A single glutamate on a helix of the target, a DUF2087 domain-containing protein from Proteinivorax, met the starting nanobody through a salt bridge, close packing and backbone hydrogen bonds all at once. Every structure and outcome described here was predicted by computation, and none was measured.

Target: MNEIFETTQAQQEKIIKNYFEENEKLKLKQMPAKQKRKAVILKRIAEEFNPDSKYTEKEVNDLIENIYPDYVTIRRYLIEFGFMERTKDGSKYWIKR

Starting nanobody: QVQLVETGGGLVQTGGSLRLSCKASGRLSDLVSIGWFRQAPGKERDFVAKIGLLFGLITYADSVKGRFTISRDNASNMVYLLMNNLKPEDTAVYYCAARTPLAAILKYGTPKVYWGQGTQVTVSS

With each chain numbered sequentially, not by an antibody scheme, that glutamate was Glu48, and it was held by the binder's CDR3 loop. Its neighbour Glu47 lay against hydrophobic side chains from CDR1 and CDR2. Each round made substitutions in the current lead, the best nanobody so far.

Round 1 tested Ser29Val/Leu102Ile. Ser29 grazed target Asn50 and Asp52, while Leu102 lay against Glu48, Leu63, Asn66 and Ile67. Predicted binding showed essentially no change, and the starting design remained the current lead. Ile102 kept the same packing partners despite losing the backbone-to-backbone bond with Glu48, suggesting that this patch accepted either isomer.

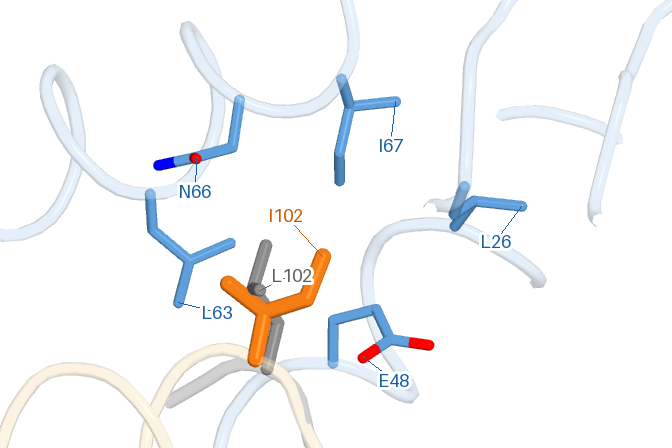
Leu102Ile, with the old side chain gray, the new one orange, and target residues including Glu48, Leu63 and Ile67 blue. Only one of the repeated predictions is pictured each time, with dashes for its possible hydrogen bonds; the text goes by what most predictions agree on, which may be fewer bonds.

Round 2 introduced Leu54Met/Pro111Lys. Leu54 rested on target Glu47, and Pro111 had no lasting contact. Following these substitutions, the modelled complex was more stable, and both were kept. Met54 also reached target Ala46 and Ile95, and binder Ser29 and Asp30 gained hydrogen bonds to Asp52 and Asn50, respectively. This broader contact may have helped, although an indirect effect of Lys111, which stayed off the target, could not be excluded.

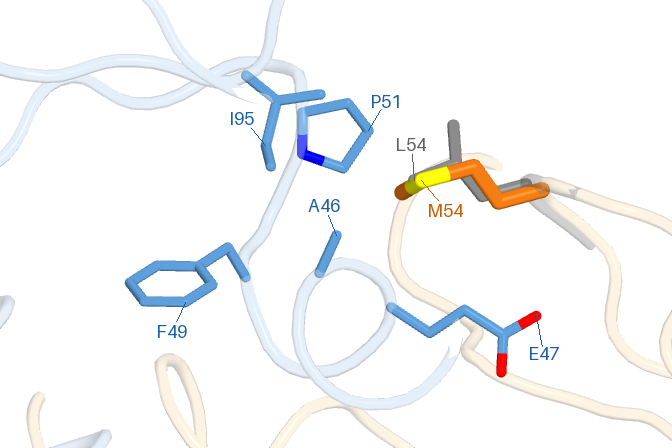
Leu54Met beside target Ala46, Glu47 and Ile95.

In round 3, Phe55Leu/Pro101Tyr replaced a ring lying against target Lys43, Ala46, Glu47 and Phe83, and a proline touching Glu48. The variant was predicted to bind far less strongly and was discarded. It could not be placed reliably on the target, so no contacts were available to distinguish loss of the aromatic ring from added bulk in CDR3.

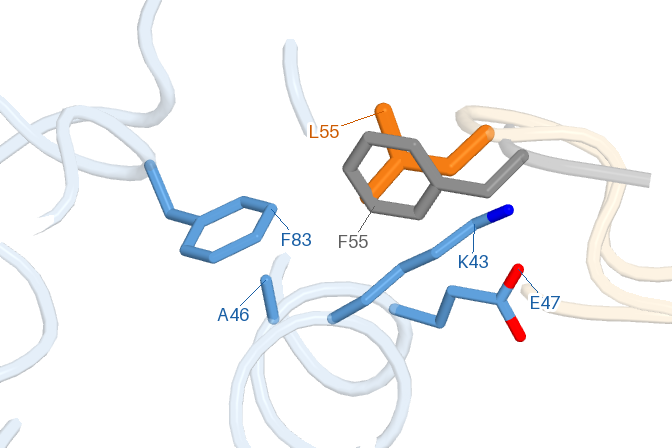
Phe55Leu among target Lys43, Ala46, Glu47 and Phe83.

Round 4 tried Val32Ile/Thr100Arg, where Val32 sat against target Glu47 and Thr100 skimmed Glu48. The predicted change in binding was a decrease, and neither was retained. Ile32 made only glancing contact, Arg100 found no steady partner, and the CDR1 hydrogen bonds to target Asn50 and Asp52 disappeared. Either larger side chain may have displaced the loops.

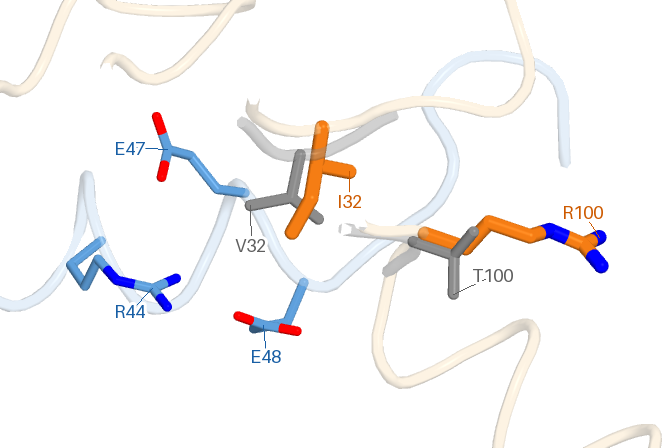
Val32Ile/Thr100Arg near target Arg44, Glu47 and Glu48.

Round 5 combined Leu28Val/Met54Leu/Pro101Asn. Leu28 lay outside the interface, Met54 touched target Ala46, Glu47 and Ile95, and Pro101 met Glu48. Afterwards the computed complex was far more stable, and this variant became the current lead. Leu54 and Asn101 kept their predecessors' partners, while target Glu47 gained a hydrogen bond from the Phe55 backbone and packing from Leu57. CDR2 may have settled more closely on the helix, but no single substitution could be credited.

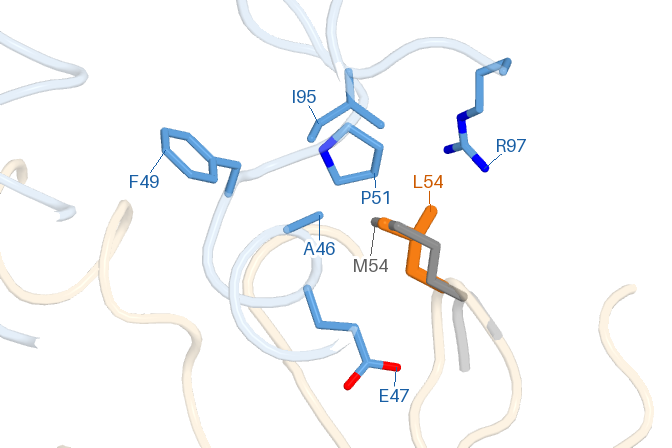
Met54Leu beside target Ala46, Glu47, Pro51 and Ile95.

In round 6, Asn101Tyr/Leu106Tyr altered residues that touched target Glu48 and Leu63, respectively. The variant was expected to bind less strongly and was set aside. Tyr101 spread onto target Phe49, Asn50 and Pro51, but Tyr106 left Leu63, and binder Asp30 lost its bond to Asn50. The rings may have disturbed more useful contacts than they created.

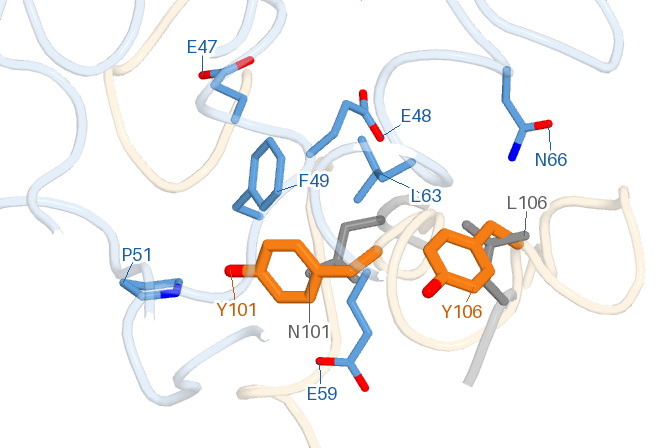
Asn101Tyr/Leu106Tyr with target Glu48, Phe49, Pro51 and Leu63.

Round 7 made Gly52Pro/Leu54Asp/Leu57Phe in CDR2. Gly52 grazed target Glu47, Leu54 covered Ala46, Glu47 and Ile95, and Leu57 lay among Gln12, Lys43, Arg44 and Glu47. Predicted binding showed a large decrease, so the current lead stood. Asp54 traded its packing for a salt bridge to target Arg97, Phe57 touched only Gln9 and Gln12, and the Phe55 backbone bond to Glu47 vanished. The loop had apparently shifted, perhaps because a carboxylate, a bulkier ring or a stiffer backbone fitted poorly beside Glu47.

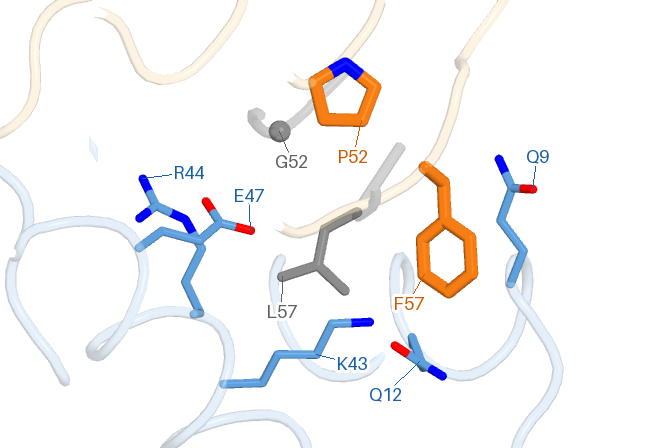
Gly52Pro/Leu57Phe with target Gln9, Gln12, Lys43, Arg44 and Glu47.

Round 8 examined Arg99His/Ala103Gln. Arg99 formed a salt bridge with target Glu22, while Ala103 bonded backbone to backbone with Glu48 and touched Phe49 and Tyr55. With these substitutions, the modelled complex was far less stable, and both were dropped. His99 had no steady contact. Gln103 kept the backbone bond but lay against Asn50, Tyr55 and Leu63, possibly crowding out binder Asp30 and Leu106, which lost their contacts there.

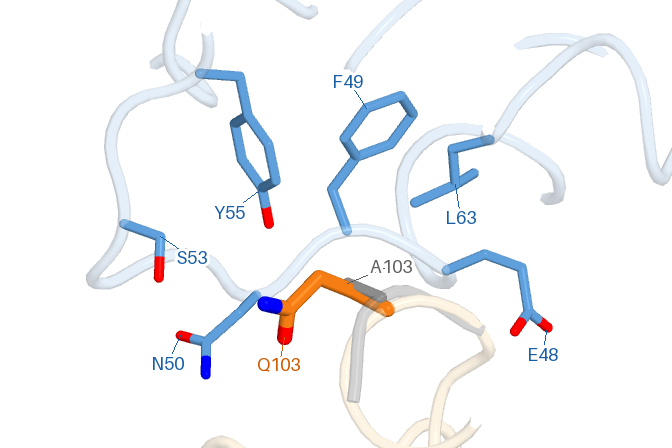
Ala103Gln among target Glu48, Asn50, Tyr55 and Leu63.

In round 9, Leu53Val/Thr100Pro changed residues that only brushed target Glu47 and Glu48, respectively. The variant was predicted to bind more strongly and became the current lead. Neither new side chain added contact, but binder Ser29 and Leu54 now reached target Pro51, and Val32 reached Glu48. The benefit was probably indirect, since proline and beta-branched valine both restrict the shapes a loop can adopt.

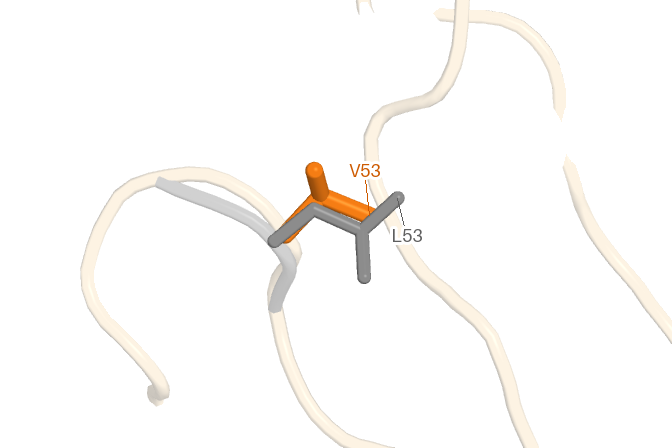
Leu53Val, with no target residue near enough to be drawn.

Round 10 tested Val32Ala/Asn101Glu/Leu106Arg. Val32 touched target Glu47 and Glu48, Asn101 touched Glu48, and Leu106 touched Leu63. The computed change in binding was a large decrease, and none was kept. Glu101 gained a hydrogen bond to target Asn50 and Arg106 still met Leu63, but Ala32 scarcely reached the glutamates, and binder Phe55 lost its hold on Glu47. Reduced packing and extra negative charge beside an acidic patch were both plausible causes.

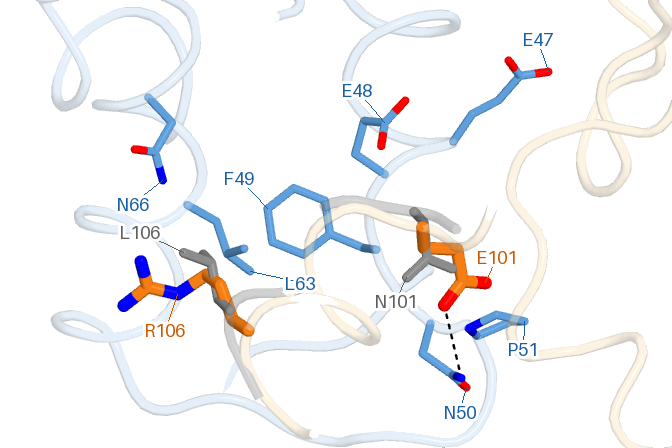
Asn101Glu/Leu106Arg with target Glu47, Glu48, Asn50 and Leu63.

Round 11 introduced Ser29Arg/Leu57Ser. Ser29 touched target Pro51 and hydrogen-bonded to Asp52, while Leu57 nestled among Gln12, Ile16, Lys43, Arg44 and Glu47. Following the pair, the predicted complex was less stable, and the current lead was unchanged. Arg29 made a salt bridge with Asp52, but Ser57 hardly met the target, and binder Lys50 lost its bridge to Glu22. A small polar side chain probably could not replace leucine against the hydrocarbon stems of these residues.

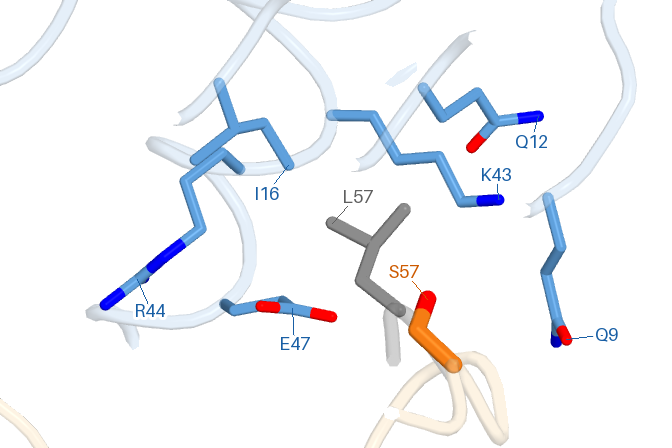
Leu57Ser among target Gln12, Ile16, Lys43, Arg44 and Glu47.

Round 12 tried Val53Phe/Asn101His, where Val53 skimmed target Glu47 and Asn101 rested on Glu48. The variant was expected to bind less strongly and was not retained. Phe53 remained peripheral, while His101 extended to target Phe49 and Asn50, and binder Ser29 and Asp30 lost their hydrogen bonds. As with tyrosine, a ring at position 101 may have intruded on CDR1.

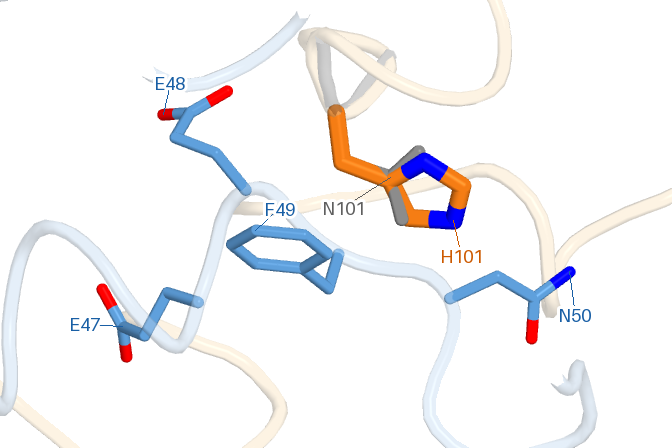
Asn101His beside target Glu48, Phe49 and Asn50.

Round 13 made Val53Leu/Arg99Glu. Val53 grazed target Glu47, and Arg99 formed salt bridges with Glu22 and Glu48 while lying near Arg44. Predicted binding was about the same, so the current lead stayed. Glu99 lost the bridges and sat near the like-charged Glu22. Arginine may have offered little net benefit, its attraction to the glutamates offset by repulsion from Arg44.

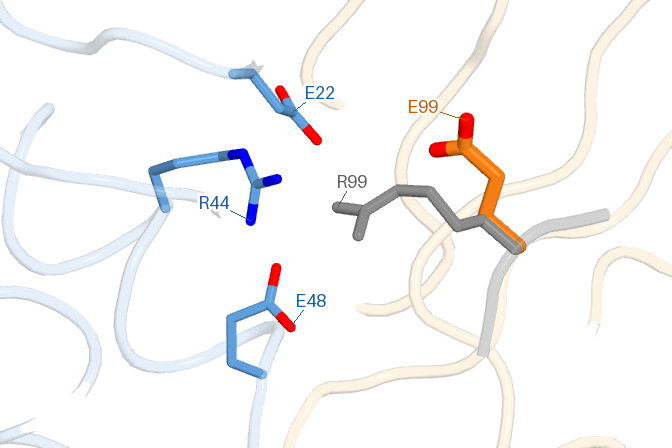
Arg99Glu near target Glu22, Arg44 and Glu48.

Round 14 combined Val32Arg/Leu54Asp/Ala103Pro. Val32 met target Glu47 and Glu48, Leu54 met Glu47, Pro51 and Ile95, and Ala103 touched Phe49 and bonded to the Glu48 backbone. After these substitutions, the computed complex was far less stable, and the variant was discarded. No dependable binding arrangement emerged to explain why. On chemical grounds, charges could have spoiled the packing, and proline lacks the amide hydrogen that a backbone bond may need.

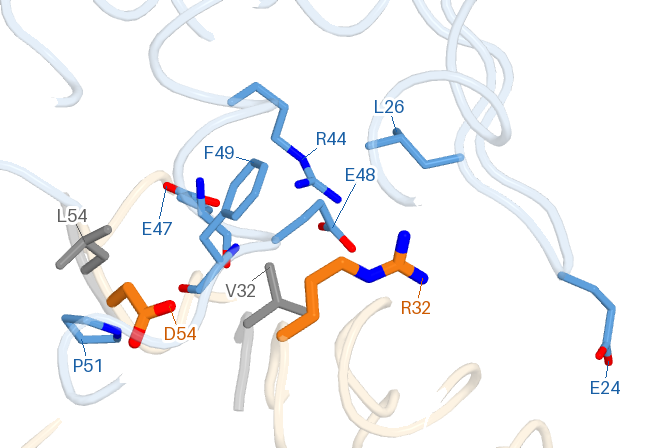
Val32Arg/Leu54Asp with target Glu47, Glu48 and Pro51.

In round 15, Val32Ser/Asn101Pro replaced the valine against target Glu47 and Glu48 and the asparagine against Glu48. The variant was predicted to bind less strongly and was set aside. Ser32 hydrogen-bonded to the Glu47 backbone, and Pro101 touched Glu48, Phe49 and Asn50. However, binder Phe55 and Ser29 lost their bonds to Glu47 and Asp52, which may have outweighed the gains.

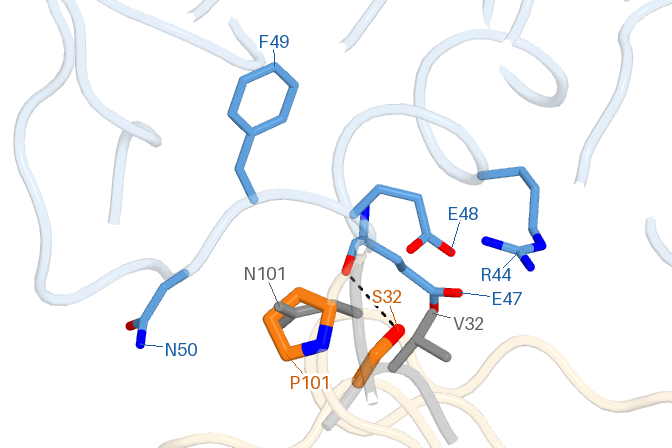
Val32Ser/Asn101Pro beside target Glu47, Glu48, Phe49 and Asn50.

Round 16 examined Val53Leu/Asn101Ser, at residues that brushed target Glu47 and leaned on Glu48, respectively. The predicted change in binding was a large decrease, and neither was kept. Both new residues retained those contacts, but binder Ser29 and Leu54 slipped off target Pro51, and Val32 off Glu48. Because Leu53 had been tolerated in round 13, Ser101 was the likelier cause, although its own contacts did not explain the loss.

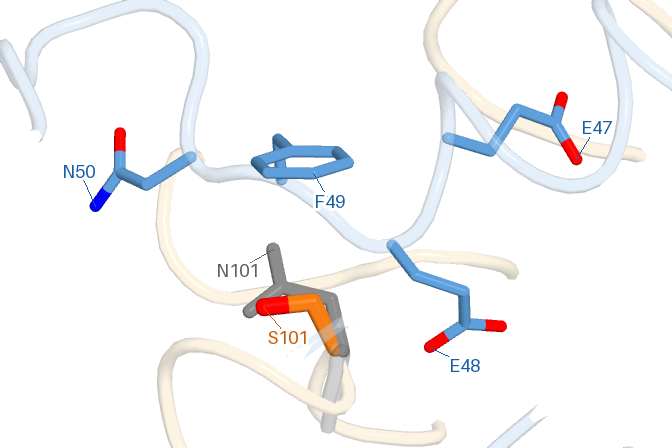
Asn101Ser beside target Glu47, Glu48, Phe49 and Asn50.

Round 17 tested Gly52Phe/Arg99Pro/Leu102Ile. Gly52 skimmed target Glu47, Arg99 paired with Glu22 and Glu48, and Leu102 lay against Glu48, Leu63, Asn66 and Ile67. Following these substitutions, the modelled complex was about equally stable, and the current lead stood. Ile102 preserved the leucine's contacts, Phe52 settled on target Arg44 and Glu47, and the backbones of binder Val53 and Leu54 bonded to Glu47. These gains may have balanced the lost salt bridges of binder Arg99 and Lys50.

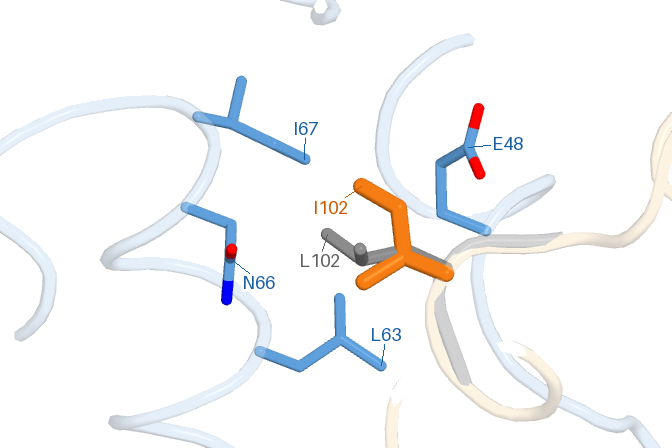
Leu102Ile among target Glu48, Leu63, Asn66 and Ile67.

The best design overall came from round 9. It differed from the start by Leu28Val/Leu53Val/Thr100Pro/Pro101Asn/Pro111Lys and was predicted to bind far more strongly, through a confidently modelled interface.

Final nanobody: QVQLVETGGGLVQTGGSLRLSCKASGRVSDLVSIGWFRQAPGKERDFVAKIGVLFGLITYADSVKGRFTISRDNASNMVYLLMNNLKPEDTAVYYCAARPNLAAILKYGTKKVYWGQGTQVTVSS

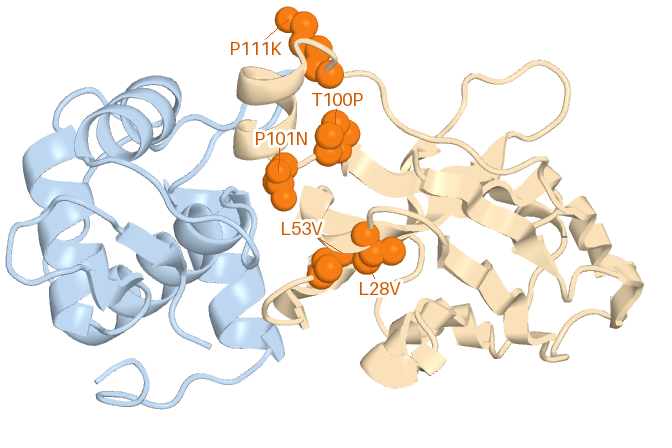
The final complex, with the target pale blue, the binder pale orange and side chains that differ from the start as orange spheres.

Against this target, the predictions favored a binder that enclosed Glu47 and Glu48 with mostly hydrophobic side chains and backbone hydrogen bonds. Around target Glu47, that meant binder Val32, leucine or methionine at 54, Phe55 and Leu57. Around Glu48, it meant Asn101, leucine or isoleucine at 102, and a small Ala103, with Leu106 on target Leu63. At the rim, binder Ser29 and Asp30 supplied hydrogen bonds to target Asp52 and Asn50.

Because substitutions always came in groups, the preferences at single positions remained inferences. The predictions disfavored every variant that replaced Val32, Phe55, Leu57, Asn101, Ala103 or Leu106, or put aspartate at 54, whereas the salt bridges of Arg99 appeared dispensable. They argued against adding a charge pair or a bulky ring wherever it cost the close fit around the two glutamates.